The binder covered a mostly helical surface of a bacterial DUF2384 domain-containing protein, where nonpolar and charged side chains lay together beside a short loop and the end of the chain. The binder was a nanobody (VHH). All structures and outcomes described here were computed predictions, and none was measured in an experiment.

Target sequence: MEWQETINALGGRSVLGKGVVSGAAFVESVERGLPRSAITELKRFSHLSDSDLAAVIPRRTLTSMRRSRKLTTEQSDRIARIAGIVALAQRVFGDADAAREWLLAPNPALEGQIPLRLLRTGSGAHLVEAVLIRIEYGVYE

Starting nanobody: QLQLVESGGGLVQAGGSMRLSCAASRNSRIVTMGWHRQAPGKQRELVAKIRFEDTYYADSVKGRFTISRDNTKNTVYLQMNSLKVEDTAVYYCAAQTAWSVDPYWGQGTQVTVSS

Modelled complex:
């Protein structure tokens, strides 16, 4: 997954800091905690509502994220994971609404599971990523 | 079920041109469309594919063939110029949707290039 696409989904370097110029710098920013505005930018970028996000982020956690200027490391990691998959889906499907529709619908390639819900874990995100990559390249040998 | 219908094949003289069309029966969130071909006794091979503005061509057809797509008609086209006898094959349309890991295939259209 391209770190540049992920930071764009989070509002770019203007939100994350001008020092986020590499994948390693992005990982460090996640470890220190992303700014709260990264959530706002993700929602704008993805067209996902709080109701949609409840499938992958408990509502109590969403409320906690709004009270702090910076997210915890765990909250930041989850937001980064979601952002990476949303960015990839938008690349594959060409627009935010198409990507959102796909992320929210049960998918036979994922044994009927909803892709957004699988993003609760890194393992689930890996499965979703694999399906998106296959769709991107799937008419090719 | 998505159905793909190819048209435009036939007989053409070497050096000539031909345009293939493939219409999809419905808008099933089609991501990628492309063309494959299979000559007698050979394996099916990718000829060209298109996803949004991104195109790919096999080396054997690069510069001679052009793939394009009309999303309003769910149709992909293959413009084949400077045709060679070696281009003789059955040409198959393929489409990848958001909802299936396996592509959909058309029934194929014969292209025959005579010397």
């Amino acid at each position: 997954m391209e770190w540049q696409e992920t930071i764009n989904a989070l509002g770019g370097r203007s939100v994350l800091g001008k020092g986020v110029v590499s994948g390693a710098a992005f990982v460090e920013s996640v470890e220190r905690g992303l700014p709260r505005s990264a959530i706002t930018e993700l929602k704008r970028f993805s067209h996902l509502s709080d109701s949609d996000l409840a499938a992958v982020i408990p509502r109590r956690t969403l409320t906690s994220m709004r009270r702090s200027r910076k997210l915890t490391t765990e909250q930041s990691d989850r937001i980064a994971r979601i952002a990476g998959i949303v960015a990839l889906a938008q690349r594959v499907f060409g627009d935010a609404d198409a990507a959102r529709e796909w992320l929210l619908a049960p998918n036979p390639a994922l044994e009927g599971q909803i892709p957004l819900r699988l993003l609760r874990t890194g393992s689930g995100a890996h499965l979703v990523e694999a399906v998106l990559i296959r769709i991107e390249y799937g008419v090719y040998e | 079920q998505l159905q793909l219908v190819e048209s435009g094949g036939g007989l053409v003289q070497a050096g000539g041109s031909m345009r293939l069309s493939c219409a999809a029966s419905r808008n099933s969130r089609i991501v990628t469309m492309g063309w494959h071909r299979q000559a007698p006794g050979k394996q099916r091979e990718l000829v060209a594919k298109i996803r949004f503005e991104d195109t790919y061509y096999a080396d054997s057809v690069k510069g001679r063939f052009t793939i394009s797509r009309d999303n309003t008609k769910n149709t992909v086209y293959l413009q084949m110029n400077s045709l060679k006898v070696e281009d003789t094959a059955v040409y198959y349309c393929a489409a990848q949707t958001a909802w299936s890991v396996d592509p959909y295939w058309g029934q194929g259209t014969q292209v025959t290039v005579s010397s």

Residues are numbered sequentially along each chain, not by an antibody scheme. Each variant was made from, and compared with, the best design so far, called the parent sequence.

Replacing A with Y at position 94 and P with E at position 103, both in CDR3, was predicted to diminish binding. Binder P103 had rested on target V139, which binder A94 only grazed. The variant could not be placed reliably, but a bulky ring or a charge may have suited this nonpolar spot poorly.

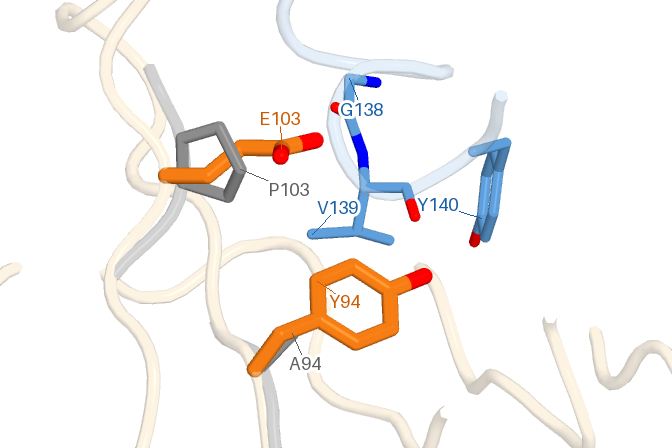
A to Y at position 94 and P to E at position 103, overlaid on the parent pose, with old side chains gray, new ones orange and target G138, V139 and Y140 blue. Throughout, dashed lines are the polar contacts of just the one model drawn; the text counts only contacts that most of the models share.

In CDR2, K to F at position 49 with R to L at position 51 scored below the parent sequence. Binder K49 had lain against target Y140, while binder R51 formed a salt bridge with target E136 and a hydrogen bond to the backbone of target R91. Leucine's side chain can do neither, a plausible cost, although no dependable pose emerged.

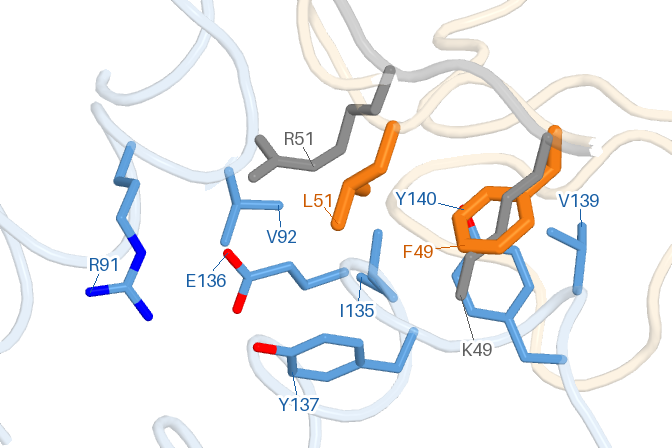
K to F at position 49 and R to L at position 51, overlaid on the parent pose near target R91, E136 and Y140.

V to F at position 31 in CDR1 and V to Y at position 101 in CDR3 together diminished predicted binding. The first valine had touched target F93 and I135, and the second target A109 and R134, with a backbone hydrogen bond to the latter. Aromatic rings may have been too large here, though the new arrangement was uncertain.

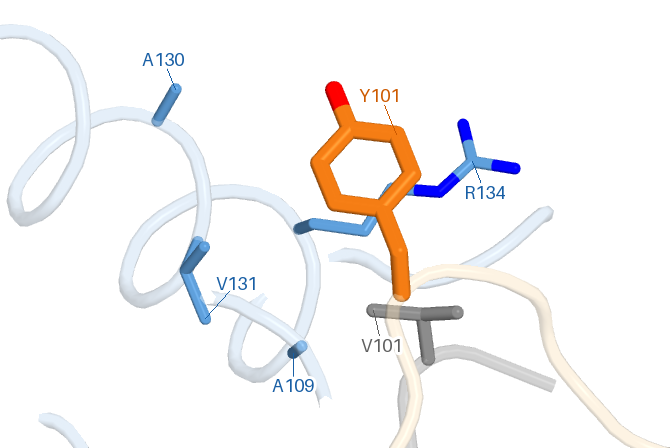
V to Y at position 101, with target A109, V131 and R134.

T to I at position 32 in CDR1 scored about level with the parent sequence and was not kept. Threonine had contacted target Y140, whereas isoleucine leaned on target E136, apparently an even trade.

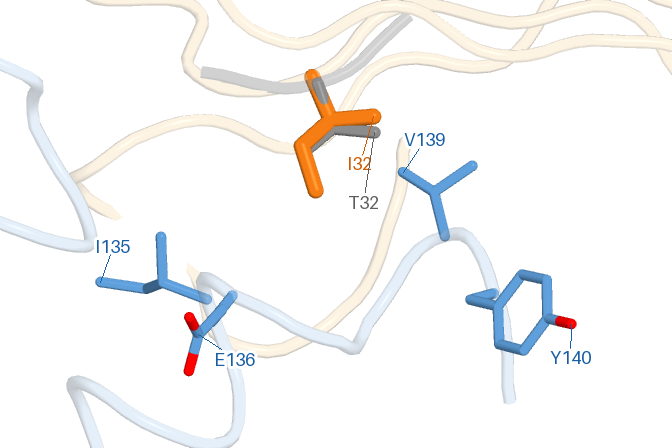
T to I at position 32, with target E136, V139 and Y140.

A variant with T to W at position 32 and A to V at position 98 was predicted to diminish binding. Binder A98, in CDR3, had sat against target F93 while its backbone bonded to target W102. Extra bulk there, or beside target Y140 at binder position 32, may have prevented a close approach, but no reliable complex was obtained.

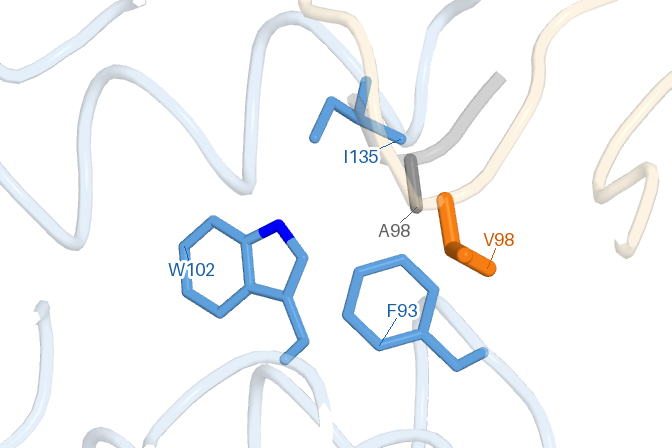
A to V at position 98, with target F93, W102 and I135.

Combining R to E at position 29 with R to T at position 51 scored below the parent sequence. These arginines, in CDR1 and CDR2, had formed salt bridges with target E101 and E136, respectively. The variant's placement was unresolved, but removing positive charge opposite acidic residues probably weakened the attraction.

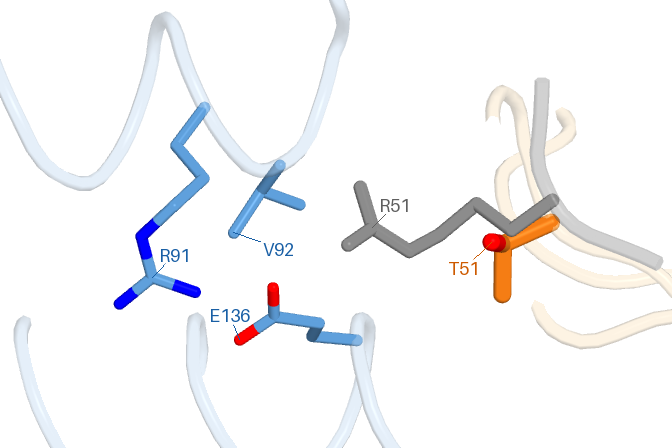
R to T at position 51, with target R91, V92 and E136.

Within CDR3, W to S at position 99 plus V to Q at position 101 was predicted to diminish binding. The tryptophan had covered target W102 and A105, and the valine had met target A109 and R134. Both replacements reduced nonpolar surface, but their effects could not be separated and the pose was uncertain.

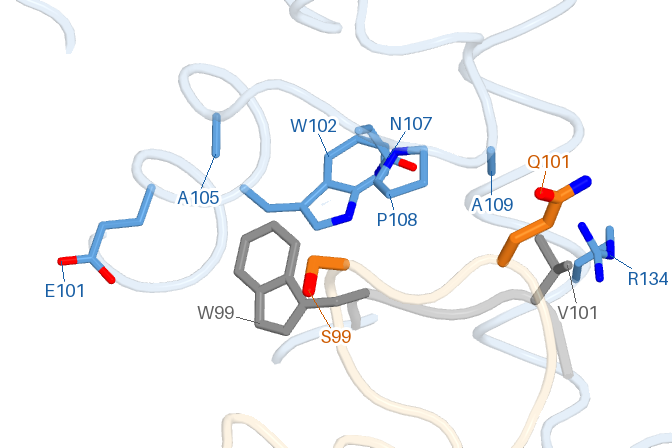
W to S at position 99 and V to Q at position 101, with target W102, A105, A109 and R134.

On its own, Q to H at position 96 scored below the parent sequence. This CDR3 glutamine had stretched along target I135 and V139. No trustworthy pose resulted, but a rigid ring perhaps followed that surface less well than a flexible chain.

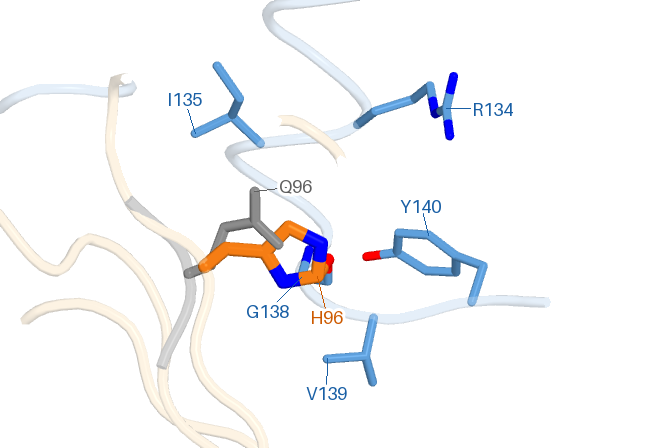
Q to H at position 96, with target R134, I135 and V139.

W to N at position 99 was predicted to boost binding, and this variant became the parent sequence. Asparagine lay against P108 in the target's loop, giving up tryptophan's contacts with target W102 and A105. The backbone of binder A98 gained a hydrogen bond to target N107, and binder V101 reached target V131, although binder R29 lost its salt bridge. The smaller residue may have let CDR3 settle closer.

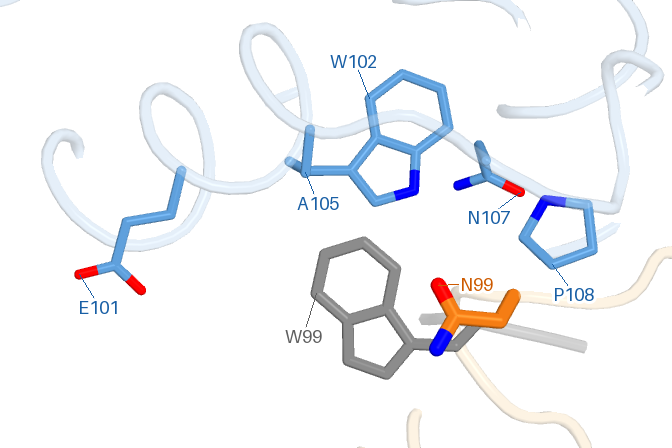
W to N at position 99, with target W102, A105, N107 and P108.

F to A at position 52 in CDR2 scored below the new parent sequence. The phenyl ring had spread across target V92, F93 and G94. A methyl group probably could not cover that patch, though the variant had no dependable pose.

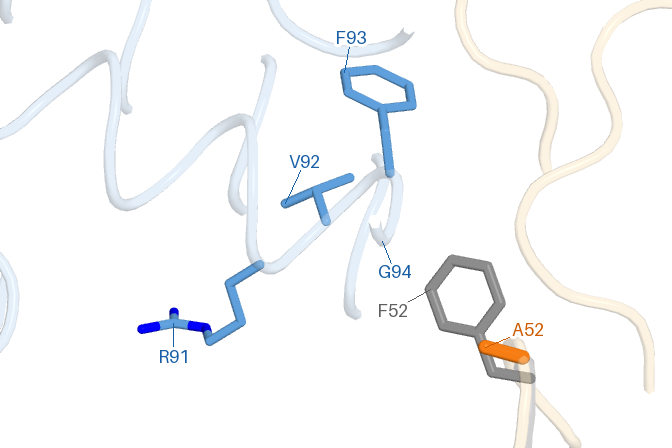
F to A at position 52, with target V92, F93 and G94.

Pairing F to V at position 52 with A to S at position 98 was predicted to diminish binding greatly. Both original residues had touched target F93, so shrinking one and making the other polar may have stripped its nonpolar cover. The resulting complex was too uncertain to confirm this.

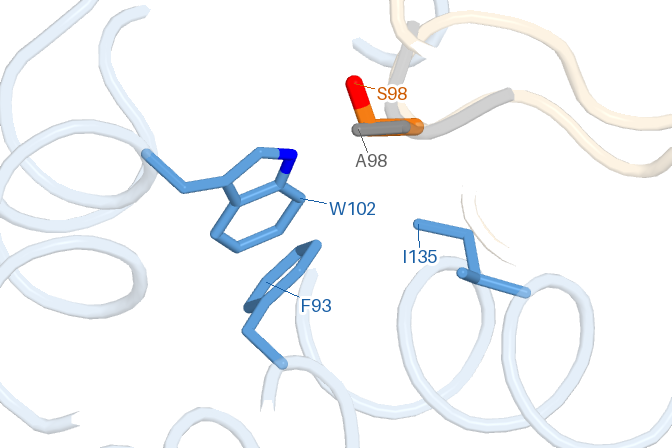
A to S at position 98, with target F93, W102 and I135.

V to M at position 31 with F to E at position 52 scored below the parent sequence. Methionine kept valine's contacts with target F93 and I135, but glutamate only brushed F93. Binder R51 lost its salt bridge to target E136 and its bond to the target R91 backbone, while binder H36 moved from target Y140 to V139. The glutamate seemed the likelier cause, since it replaced the ring and put a negative charge beside binder R51.

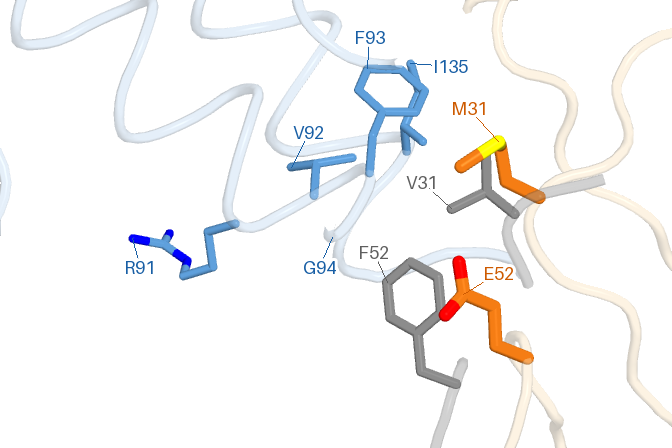
V to M at position 31 and F to E at position 52, with target V92, F93, G94 and I135.

With R to H at position 29 and F to W at position 52, the variant scored far below the parent sequence. In the parent, binder R29 had bonded to the backbone of the target's A98. Losing that bond or crowding target V92 to G94 with a larger ring could have been responsible, but no reliable pose distinguished them.

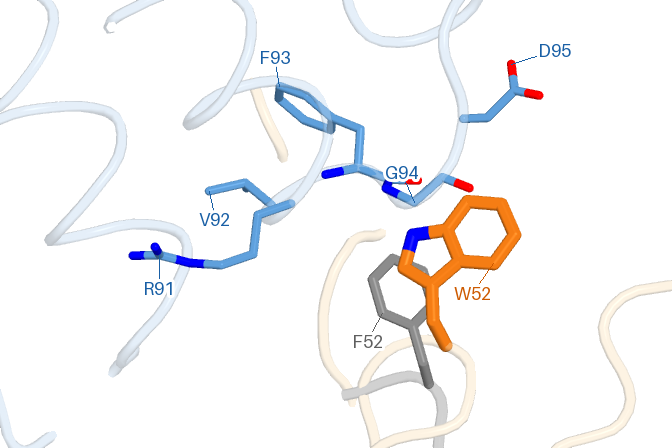
F to W at position 52, with target V92, F93, G94 and D95.

R to I at position 29 and K to L at position 49 together boosted predicted binding, and both were carried forward. Isoleucine made no lasting target contact. Lysine, which in this parent bonded to the backbone of target Y137, gave way to a leucine resting on target V139 and Y140. Binder T32 gained contact with target V139, and binder P103 with target G138. The binder's framework residue H36 traded contact with target Y140 for a bond to the V139 backbone, while binder R51 lost its bonds to the target backbone. A better nonpolar match at position 49 was a plausible explanation, though neither replacement was tested alone.

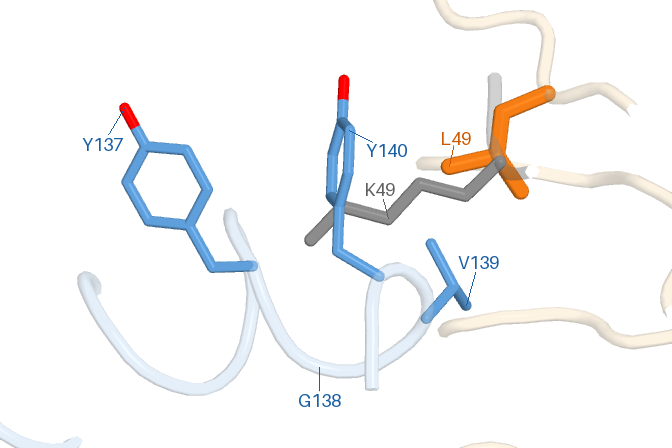
K to L at position 49, with target Y137, V139 and Y140.

L to V at position 49 with N to L at position 99 scored above the parent sequence and took its place. Valine still met target V139 and Y140, and leucine kept the contact with target P108 without asparagine's hydrogen bond to target N107. Binder R51 regained its bonds to the backbone of target R91 and V92, and binder A94 closed onto target V139. Either a snugger fit at 49 or a more nonpolar partner for the proline could have helped.

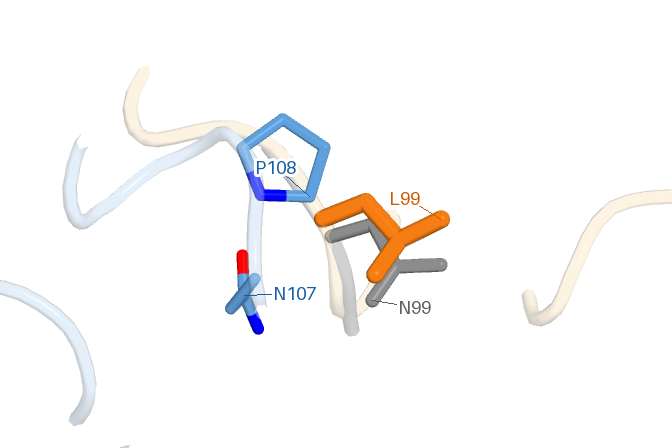
N to L at position 99, with target N107 and P108.

Y to L at position 56 in CDR2, together with A to S at position 94, was predicted to diminish binding. The new residues still touched target Y140 and V139, respectively. However, binder H36 lost its bond to target V139, binder L46 left target Y140, and binder Q96 left target R134, suggesting a loosening that spread beyond the replaced sites.

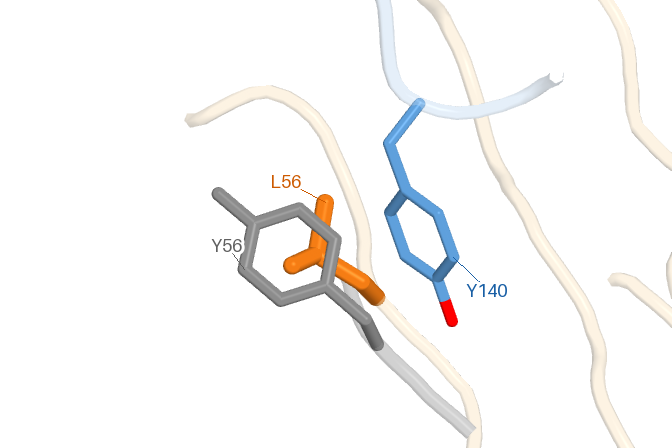
Y to L at position 56, with target Y140.

L to W at position 99 with P to A at position 103 scored below the parent sequence. Tryptophan lay on target W102, A105 and N107 instead of P108, and alanine scarcely reached target G138, where proline had rested. Binder A98 lost its backbone bond to target N107, and binder Q96 its contact with target R134. This fitted the idea that tryptophan hindered the seating of CDR3, although removing the proline may also have mattered.

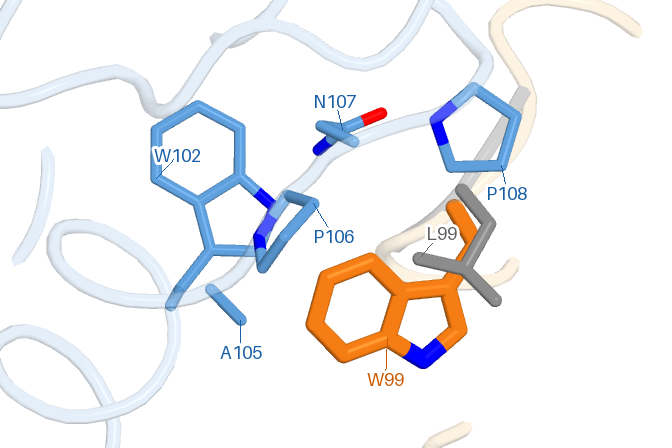
L to W at position 99, with target W102, A105, N107 and P108.

The best design overall carried R to I at position 29, K to V at position 49 and W to L at position 99. It scored far above the starting nanobody, and its interface was predicted with confidence.

Final nanobody: QLQLVESGGGLVQAGGSMRLSCAASRNSIIVTMGWHRQAPGKQRELVAVIRFEDTYYADSVKGRFTISRDNTKNTVYLQMNSLKVEDTAVYYCAAQTALSVDPYWGQGTQVTVSS

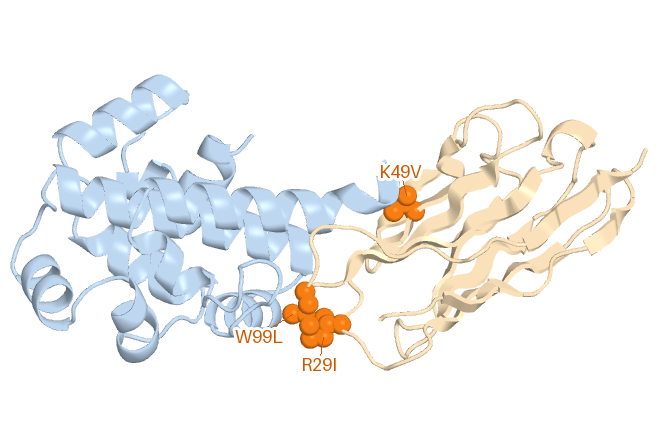
The whole final complex, with the target pale blue, the binder pale orange and side chains that differ from the start as orange spheres.

The predictions favored a binder with nonpolar cover for two target patches. Around target F93 and I135, that meant phenylalanine at binder position 52 and compact residues at 31 and 98. Around target V139 and Y140, it meant an aliphatic residue at binder position 49, supported by T32, H36, L46, Y56 and A94. Binder R51 and D102 supplied charges opposite target E136 and R134. In CDR3, the favored pattern was glutamine at 96, a medium-sized residue such as leucine or asparagine at 99, valine at 101 and proline at 103, with backbone bonds to target W102, N107 and R134. Single replacements argued against alanine at 52, histidine at 96 and tryptophan at 99. Paired replacements argued, less directly, against valine, glutamate or tryptophan at 52, removing R51, and aromatic bulk at 31, 32, 94 or 101.